# Nanobody design review: A-type ATP synthase subunit E

The target is A-type ATP synthase subunit E from Methanococcoides burtonii.

Target sequence: MGLETVIKDIMSAAQTEVNVINADADAEVSQILDDARQTAKKIMGDRLAKAEDDIKRLRQQEISSANLEVKRAMLNARKEVLDKVYNNAIDSIVSLPGSKQEELLKAIIDENDSNGSNIYSNKDSEKLVRKLSSLEYAGNIDCIGGLTIENSDGTVRLDYTYDMILKNVNEQSLKQTSDILFG

Starting nanobody, numbered sequentially: QWQLVESGGGLVQAGGSLRLSCTASGFDFSASSLGWYRQTAGNEREWVALIAVGGRTTYADSVKGRFTISRDNAKNTVYLQMNSLKPEDTAVYYCTAKEARSIFYNVEYWGQGTPVTVSS

The two are predicted to dock like this:
């Protein structure tokens, strides 16, 4: 057995072991890189999915806010129209001809001729109310028009002022609007 | 026949408290707005507080933060809790109820009043 053959066998076995070590290292590097690529792909996918969900949520918040603003603008426009109708109704009642004022007051007085002891009106209507009613004229009140009737001890009042009629009509209109919005 | 009966008035020292009660019958209490007024000798009745059918409360500026109006529909009773009382709160206190019979008129009911005296 020659020394040169033994040296060659040792060197060949060493080279085979180096090749196996290098192949195992290359396989491990490839697996590490593949795992890193899969992890990076998952992180990117999770980030994009979350961004998509965040965009959807923000879009819904903006749509809800815009819908509320439109609703408020529509309500404000309706309120402005109702306020104009209310003010025009006041102006119309104040501007009524004397014959129409007499007709209104007479209708109220005739309905309540037996129901009270004392009657009140504004100053402008005093002469007319004294003419139309047999009740004791007890003084002036601050109102647009109409009258109040009171029992003898002041414990019951009937408020037929135009101010109260307009207030009741206005409150009924606002209640209907509120029911549409919040029902 | 309707009724409004006030109670809880009396004499109290300044800084003290009183609770007024007003018990109602003979009309639809739960469908009425309730209020308190007060009157000193030689003056017109002054509005103090209002509680609406839905429970919303409003107050005169002179009593805000010191007076609280409340209602108990089960007992047909409205209350006025008066705290931190001052001599200028001395008056006869009247309970009132307002019922809208139609859009054309309201009926207002008034109690007999309960005197409150706040001494300095």
């Amino acid at each position: 057995m020659g020394l040169e053959t033994v040296i060659k066998d040792i060197m060949s076995a060493a080279q085979t072991e180096v090749n196996v070590i290098n192949a195992d290292a290359d396989a491990e590097v490839s697996q590490i890189l593949d795992d890193a690529r899969q992890t990076a792909k998952k992180i990117m996918g999770d980030r994009l999915a979350k961004a998509e969900d965040d965009i959807k949520r923000l879009r819904q918040q903006e749509i809800s806010s815009a819908n509320l603003e439109v609703k408020r603008a529509m309500l404000n426009a309706r309120k402005e129209v109702l306020d104009k109708v209310y003010n025009n109704a006041i102006d119309s009642i104040v501007s009524l001809p004397g014959s129409k004022q007499e007709e209104l007051l007479k209708a109220i007085i005739d309905e309540n001729d037996s129901n009270g002891s004392n009657i009140y009106s504004n100053k402008d209507s005093e002469k007319l109310v004294r003419k139309l009613s047999s009740l004791e004229y007890a003084g002036n009140i601050d109102c647009i028009g109409g009258l109040t009737i009171e029992n003898s001890d002041g414990t019951v009042r009937l408020d037929y002022t135009y101010d109260m009629i307009l207030k009741n009509v206005n409150e009924q209109s606002l209640k209907q609007t509120s029911d549409i919005l919040f029902g | 026949q309707w009724q409004l009966v006030e109670s809880g008035g009396g004499l109290v020292q300044a800084g003290g408290s009183l609770r007024l009660s007003c018990t109602a019958s003979g009309f639809d209490f739960s469908a009425s707005s309730l209020g308190w007024y007060r009157q000193t000798a030689g003056n017109e009745r002054e509005w103090v507080a209002l509680i609406a059918v839905g429970g919303r409360t409003t107050y005169a500026d002179s009593v805000k933060g010191r007076f609280t109006i409340s209602r108990d529909n089960a007992k047909n009773t409205v209350y006025l809790q008066m705290n931190s009382l001052k001599p200028e709160d001395t008056a006869v206190y009247y309970c009132t109820a307002k019922e809208a019979r139609s859009i054309f008129y309201n009926v207002e009911y008034w109690g007999q009043g309960t005197p409150v005296t706040v001494s300095s």

All structures and changes in binding described here are computational predictions, not measurements.

## The CDR3 strand and the loop before it

Round 1 makes V107Q in the binder's CDR3, a predicted loss. The valine rests against target L158. Glutamine touches both L158 and V156 of the target, but binder Y109 loses its own contact with V156. A polar amide probably suits this hydrophobic patch poorly, and the starting design remains the baseline.

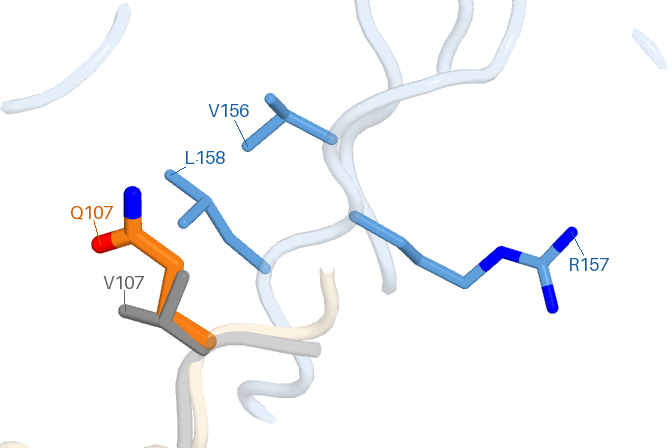
V107Q near target V156, R157 and L158, with the old side chain gray, the new one orange and target residues blue. In every panel, a dashed line is a polar contact in that particular model; some don't hold up in repeat predictions, and the text doesn't count them.

Round 2 combines I103S and E108Y, and predicted binding is greatly reduced. In the baseline, binder I103 makes a backbone hydrogen bond to target N168, and binder E108 pairs its backbone with that of target R157. The variant cannot be placed reliably, so contacts cannot show which substitution is responsible.

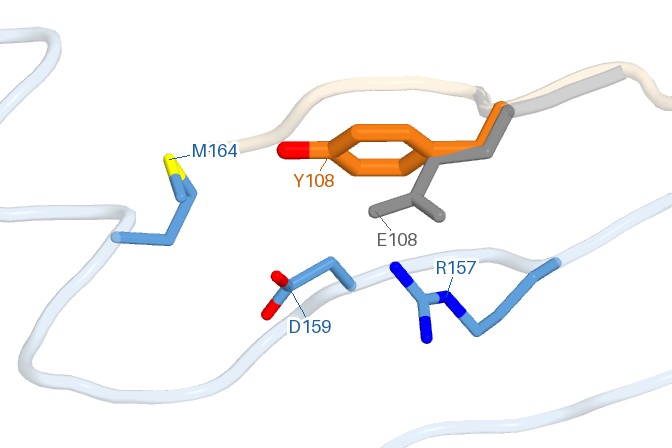
E108Y with target R157, D159 and M164.

In round 3, I103W, V107Q and E108Y are strongly disfavored by the calculation. Again no dependable binding mode emerges. V107Q is already unfavorable alone, and the recurrence of E108Y makes it a suspect, though it is not isolated.

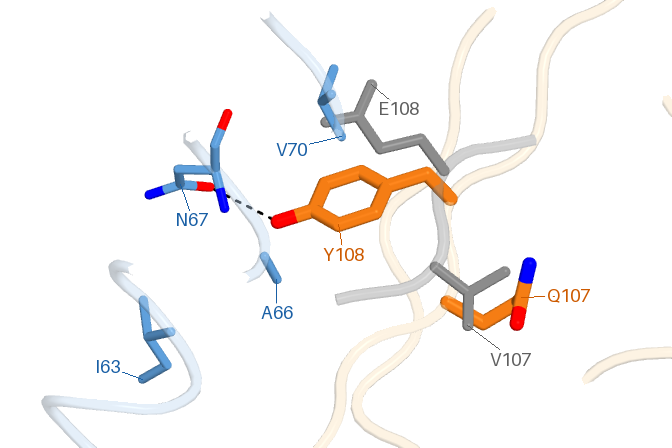
E108Y and V107Q, with the old binder overlaid on the new pose, near target I63, A66, N67 and V70.

Round 4 tries S102T and leaves predicted binding unchanged. Serine only grazes target N168, whereas threonine forms a backbone hydrogen bond to it. The added bond brings no evident benefit, and the substitution is not kept.

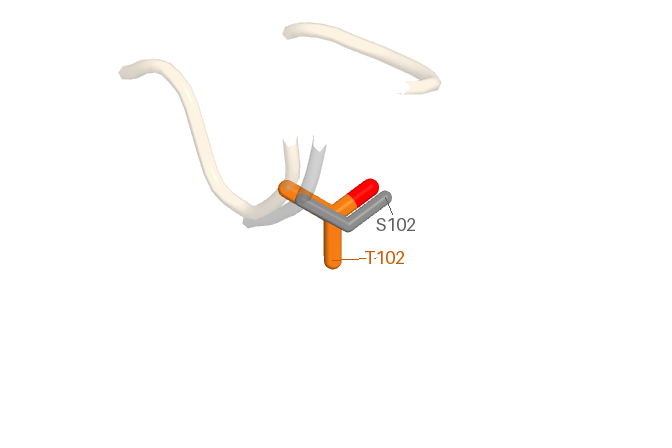
S102T, with no target residue close enough to draw.

Round 5 pairs E99G with S102G, for a large predicted loss. Binder E99 has no steady target contact and S102 only a marginal one, yet the variant has no reliable placement. Two glycines may make the loop too flexible to hold its binding shape.

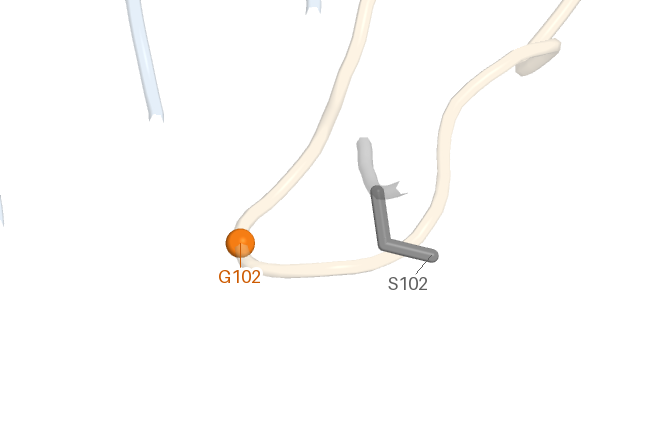
S102G, with the old binder overlaid on the new pose and no target residue in drawing range.

T58S and E108Q, in round 6, are predicted to be tolerated, without gain. Binder position 58, in CDR2, makes no lasting contact either way. Q108 keeps the backbone bond to target R157 and removes a negative charge beside target D159, but gives up packing on R157. Elsewhere, binder R56 reaches target L174, and binder K98 approaches the like-charged target K167. These effects may cancel, and the baseline stands.

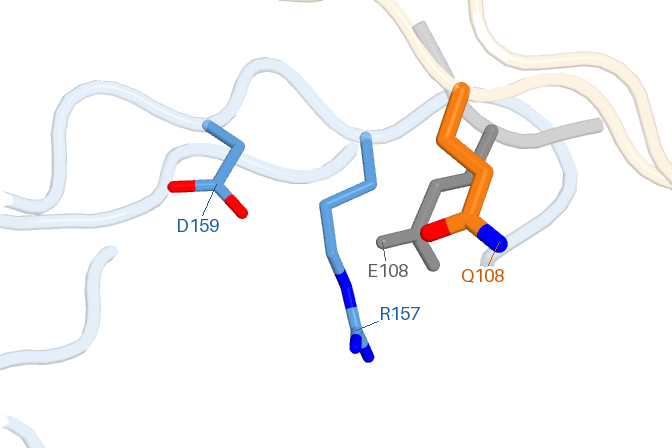
E108Q beside target R157 and D159.

Round 7 introduces N106S and E108I, and the modelled interface improves. S106 retains the backbone bond to target D159 and the packing on target M164, while losing asparagine's hydrogen bond to target N168. I108 keeps both bonding and packing with target R157, without placing an acid near D159. Binder K98 also settles against M164. Relief of repulsion could contribute, but neither substitution is tested alone. Both enter the baseline.

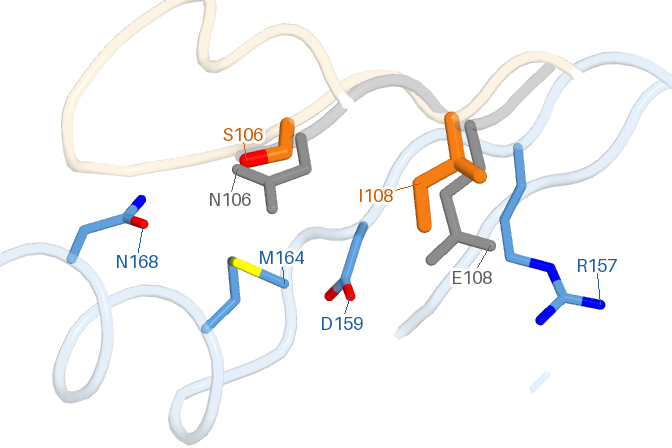
N106S and E108I with target R157, D159, M164 and N168.

With A100P and I108E in round 8, predicted binding is unchanged, and neither is adopted. Binder position 100 stays out of steady contact. The restored glutamate keeps the backbone bond to target R157 but not the packing, while binder K98 forms a salt bridge with target D159. That bridge may compensate, but the result cautions against crediting round 7 to charge removal alone.

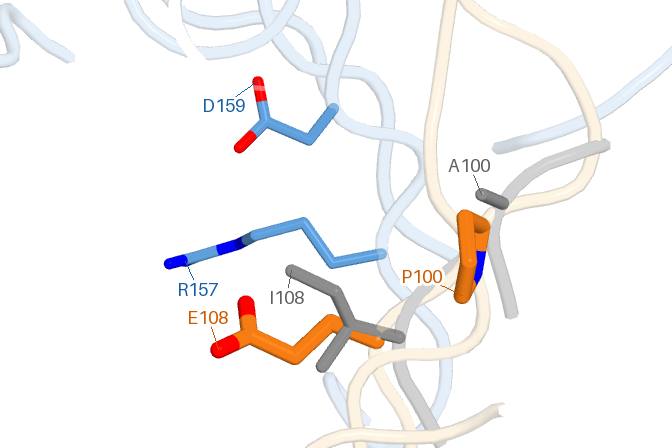
I108E and A100P with target R157 and D159.

## The target helix and the neighboring strand

Round 9 tests K98E, S102G and S106N, a combination the calculation treats as neutral. E98 exchanges packing on target M164 and repulsion from target K167 for a salt bridge with K167. N106 regains its bond to target N168, G102 still only brushes that residue, and binder F104 meets target I165. The new contacts yield no net advantage, so the baseline holds.

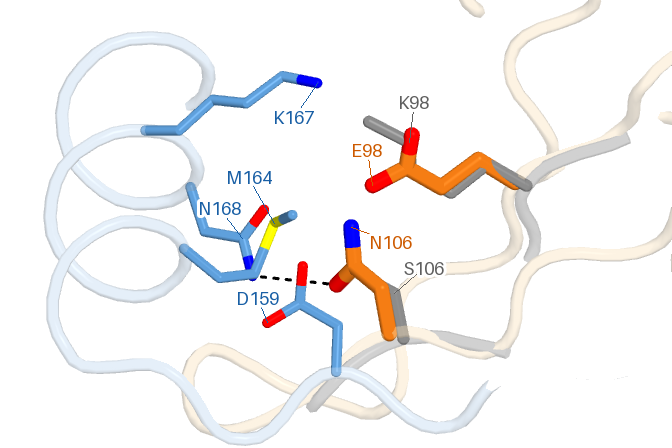
S106N and K98E with target D159, M164, K167 and N168.

In round 10, I103L, I108Q and Y109W leave the modelled interface about as good as before and are not retained. L103 packs more closely on target N168 and Q172, Q108 keeps only its backbone bond to target R157, and W109 covers target V156 as tyrosine does. Binder K98 leaves target M164 for a salt bridge with target D159. The gains and losses appear to balance.

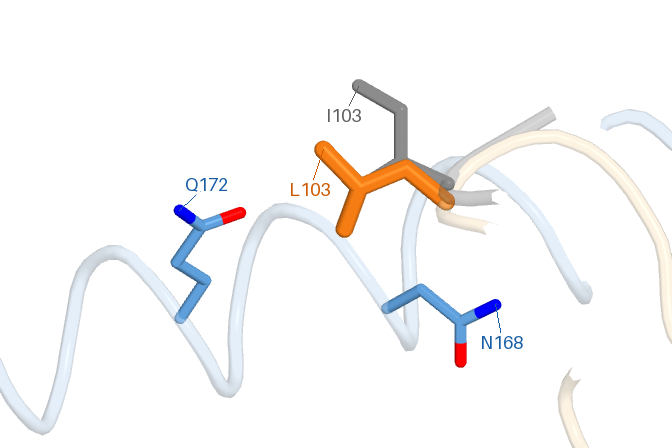
I103L next to target N168 and Q172.

Round 11 makes K98D and I108L, and predicted binding is reduced. D98 forms a salt bridge with target K167 and binder F104 contacts target I165, but position 98 loses its packing on target M164 and position 108 its packing on target R157. Charge pairing apparently cannot cover both losses, although the two substitutions are not separated.

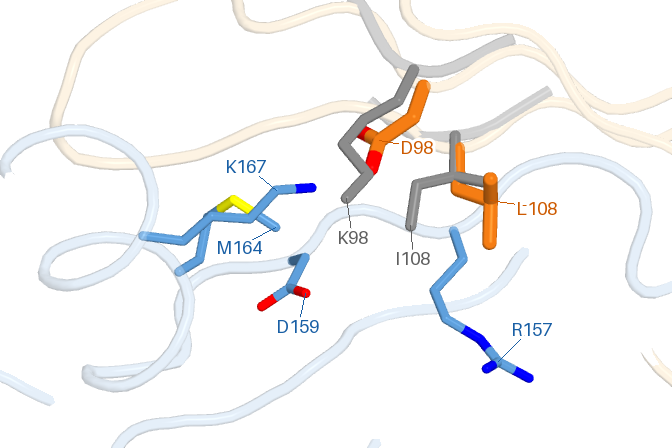
I108L and K98D with target R157, D159, M164 and K167.

I103Q with Y105I, in round 12, is predicted to be severely damaging. Q103 gains hydrogen bonds to target N168 and Q172, binder F104 touches target I165, and I105 still lies against target Y160. Binder S106, however, loses contact with target M164. Removing the aromatic ring at 105 may unsettle the strand, but the contacts do not explain so large a drop.

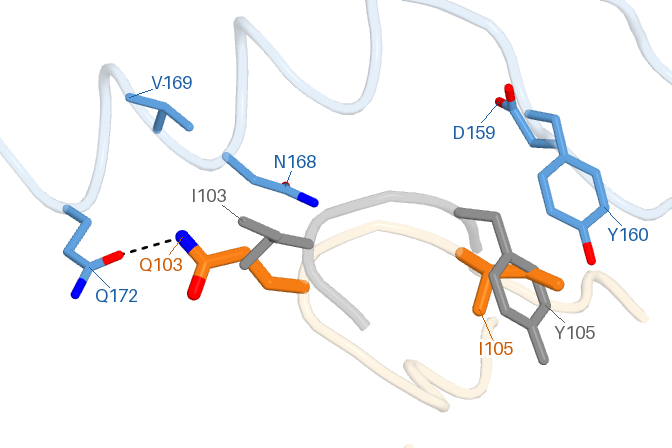
I103Q and Y105I with target D159, Y160, N168, V169 and Q172.

Round 13 makes the single substitution K98R, a predicted gain. Arginine keeps the packing on target M164 and engages more of that helix, lying against K167, hydrogen bonding to N168 and forming a salt bridge with E171. Its reach and its broad guanidinium group plausibly outweigh the continuing repulsion from K167. R98 joins the baseline.

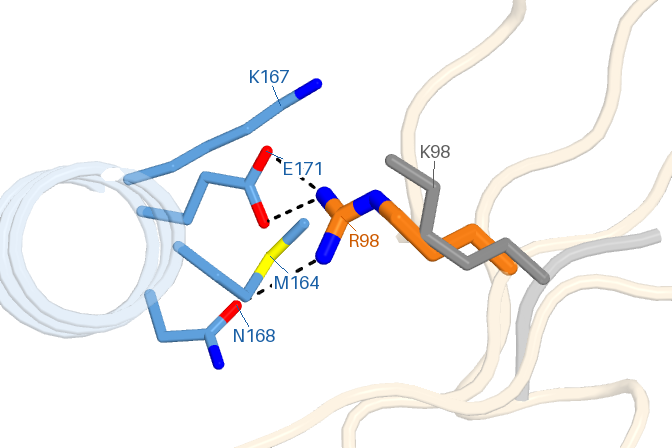
K98R with target M164, K167, N168 and E171.

Round 14 tries Y105V and I108Y, which the calculation disfavors. V105 still touches target Y160, and Y108 adds packing on target D159 to its contacts with target R157. Meanwhile binder R98 no longer packs against target M164 or K167. Either the smaller residue at 105 or the bulkier one at 108 may disturb the arginine's position.

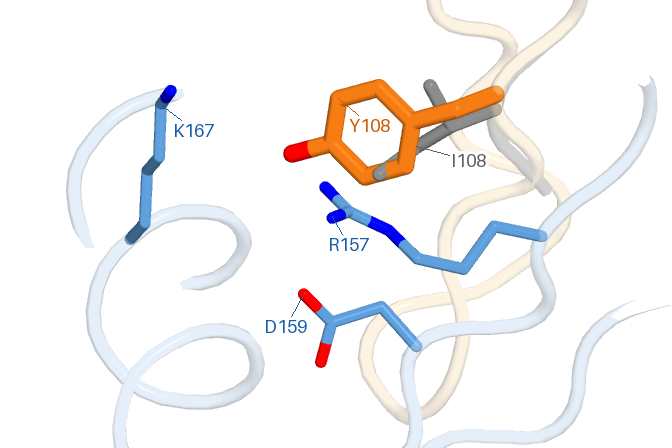
I108Y with target R157, D159 and K167.

## The CDR3 loop and its surroundings

Round 15 combines S32A, A100P and S102G, and predicted binding is slightly improved. Binder position 32, in CDR1, has no steady contact before or after. P100 lightly touches target E171 as well as N168. G102 loses the backbone hydrogen bond that serine makes to N168 in this baseline, while binder Y105 gains one. Proline and glycine may favor a useful turn, though no single substitution can be credited. All three are carried forward.

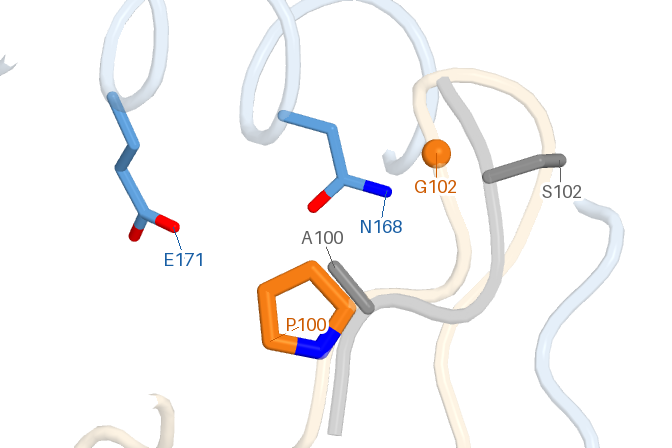
S102G and A100P near target N168 and E171.

F104I, in round 16, produces no predicted change and is not kept. Phenylalanine only skims the target, whereas isoleucine packs against target Y160. Binder I103 also gains a backbone bond to target N168, and binder I108 touches target D159. The contacts do not explain why no benefit follows.

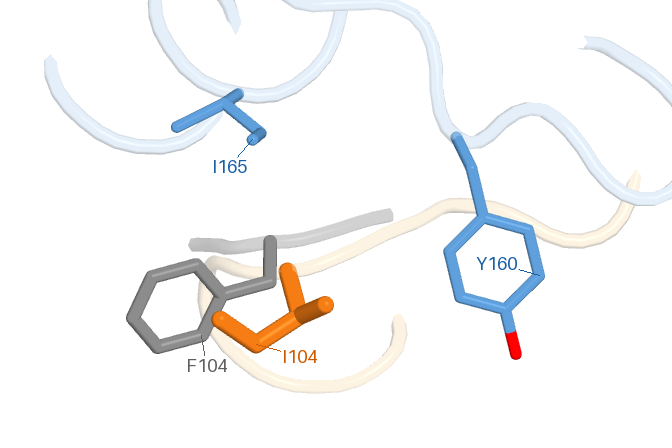
F104I with target Y160 and I165.

Round 17 brings R98Y, P100Y and Y105V, and the modelled interface deteriorates sharply. The variant has no trustworthy pose. Plausible causes include losing arginine's salt bridge to target E171, replacing the loop's proline and shrinking the side chain against target Y160.

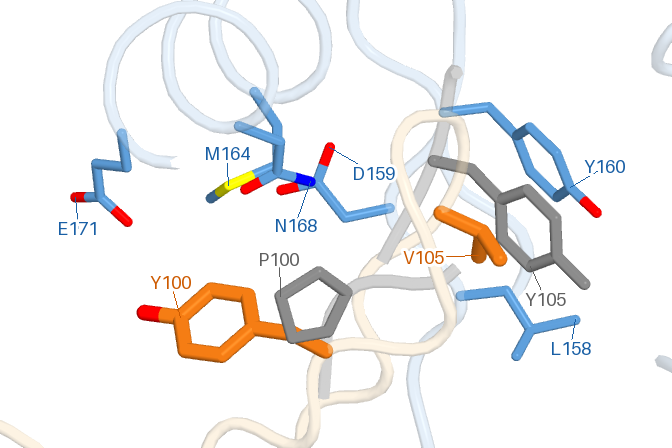
Y105V and P100Y with target L158, D159, Y160, M164, N168 and E171.

In round 18, R98L, I103L and V107D give a large predicted loss. The binder's placement is too uncertain for new contacts to be read. Leucine cannot reproduce the polar bonds of R98, and aspartate would put a charge against target L158. The change at 103, where isoleucine touches target V169, is chemically milder and is tolerated in round 10's combination.

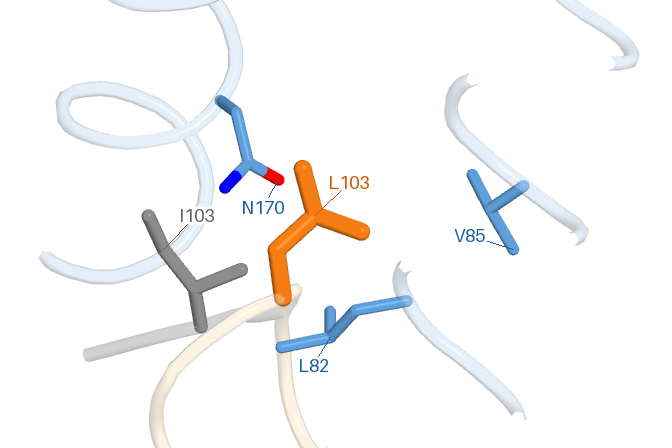
I103L, with the old binder overlaid on the new pose, near target L82, V85 and N170.

## The whole interface

The best design comes from round 15 and carries S32A, K98R, A100P, S102G, N106S and E108I. Its modelled interface is confident, and its predicted binding is greatly improved over the start.

Final sequence: QWQLVESGGGLVQAGGSLRLSCTASGFDFSAASLGWYRQTAGNEREWVALIAVGGRTTYADSVKGRFTISRDNAKNTVYLQMNSLKPEDTAVYYCTAREPRGIFYSVIYWGQGTPVTVSS

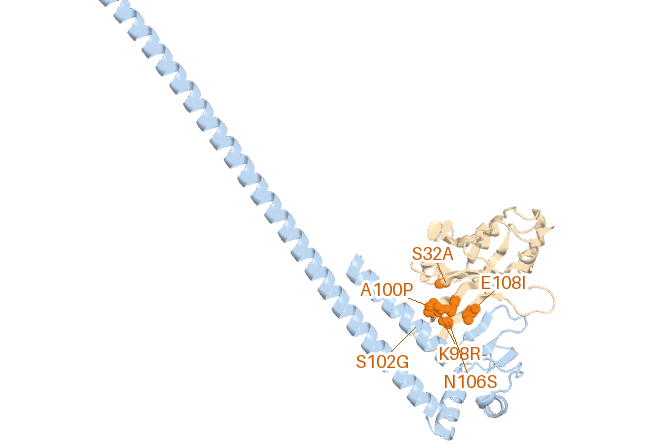
The final complex, with the target pale blue, the binder pale orange and side chains that differ from the start as orange spheres.

The predictions favor a binder that pairs with the target's strand, with backbone bonds from binder positions 106, 108 and 110 to target D159, R157 and T155. Hydrophobic side chains flank this pairing: binder W2 and Y109 on target V156, V107 on target L158, and Y105 on target Y160. Serine at 106 and isoleucine at 108 are favored as a pair, though both positions accept alternatives in some combinations. Against the target's helix, the clearest preference is arginine at binder position 98, spanning target M164 to E171.

The calculation argues against polar or charged residues at binder position 107. It also disfavors every variant with an aliphatic residue at 105, tyrosine at 108 or glycine at 99, although these appear only alongside other substitutions. Extra contacts from binder positions 102 to 104 bring no predicted gain in the variants tried, so preserving the strand pairing and the arginine's hold on the helix comes first.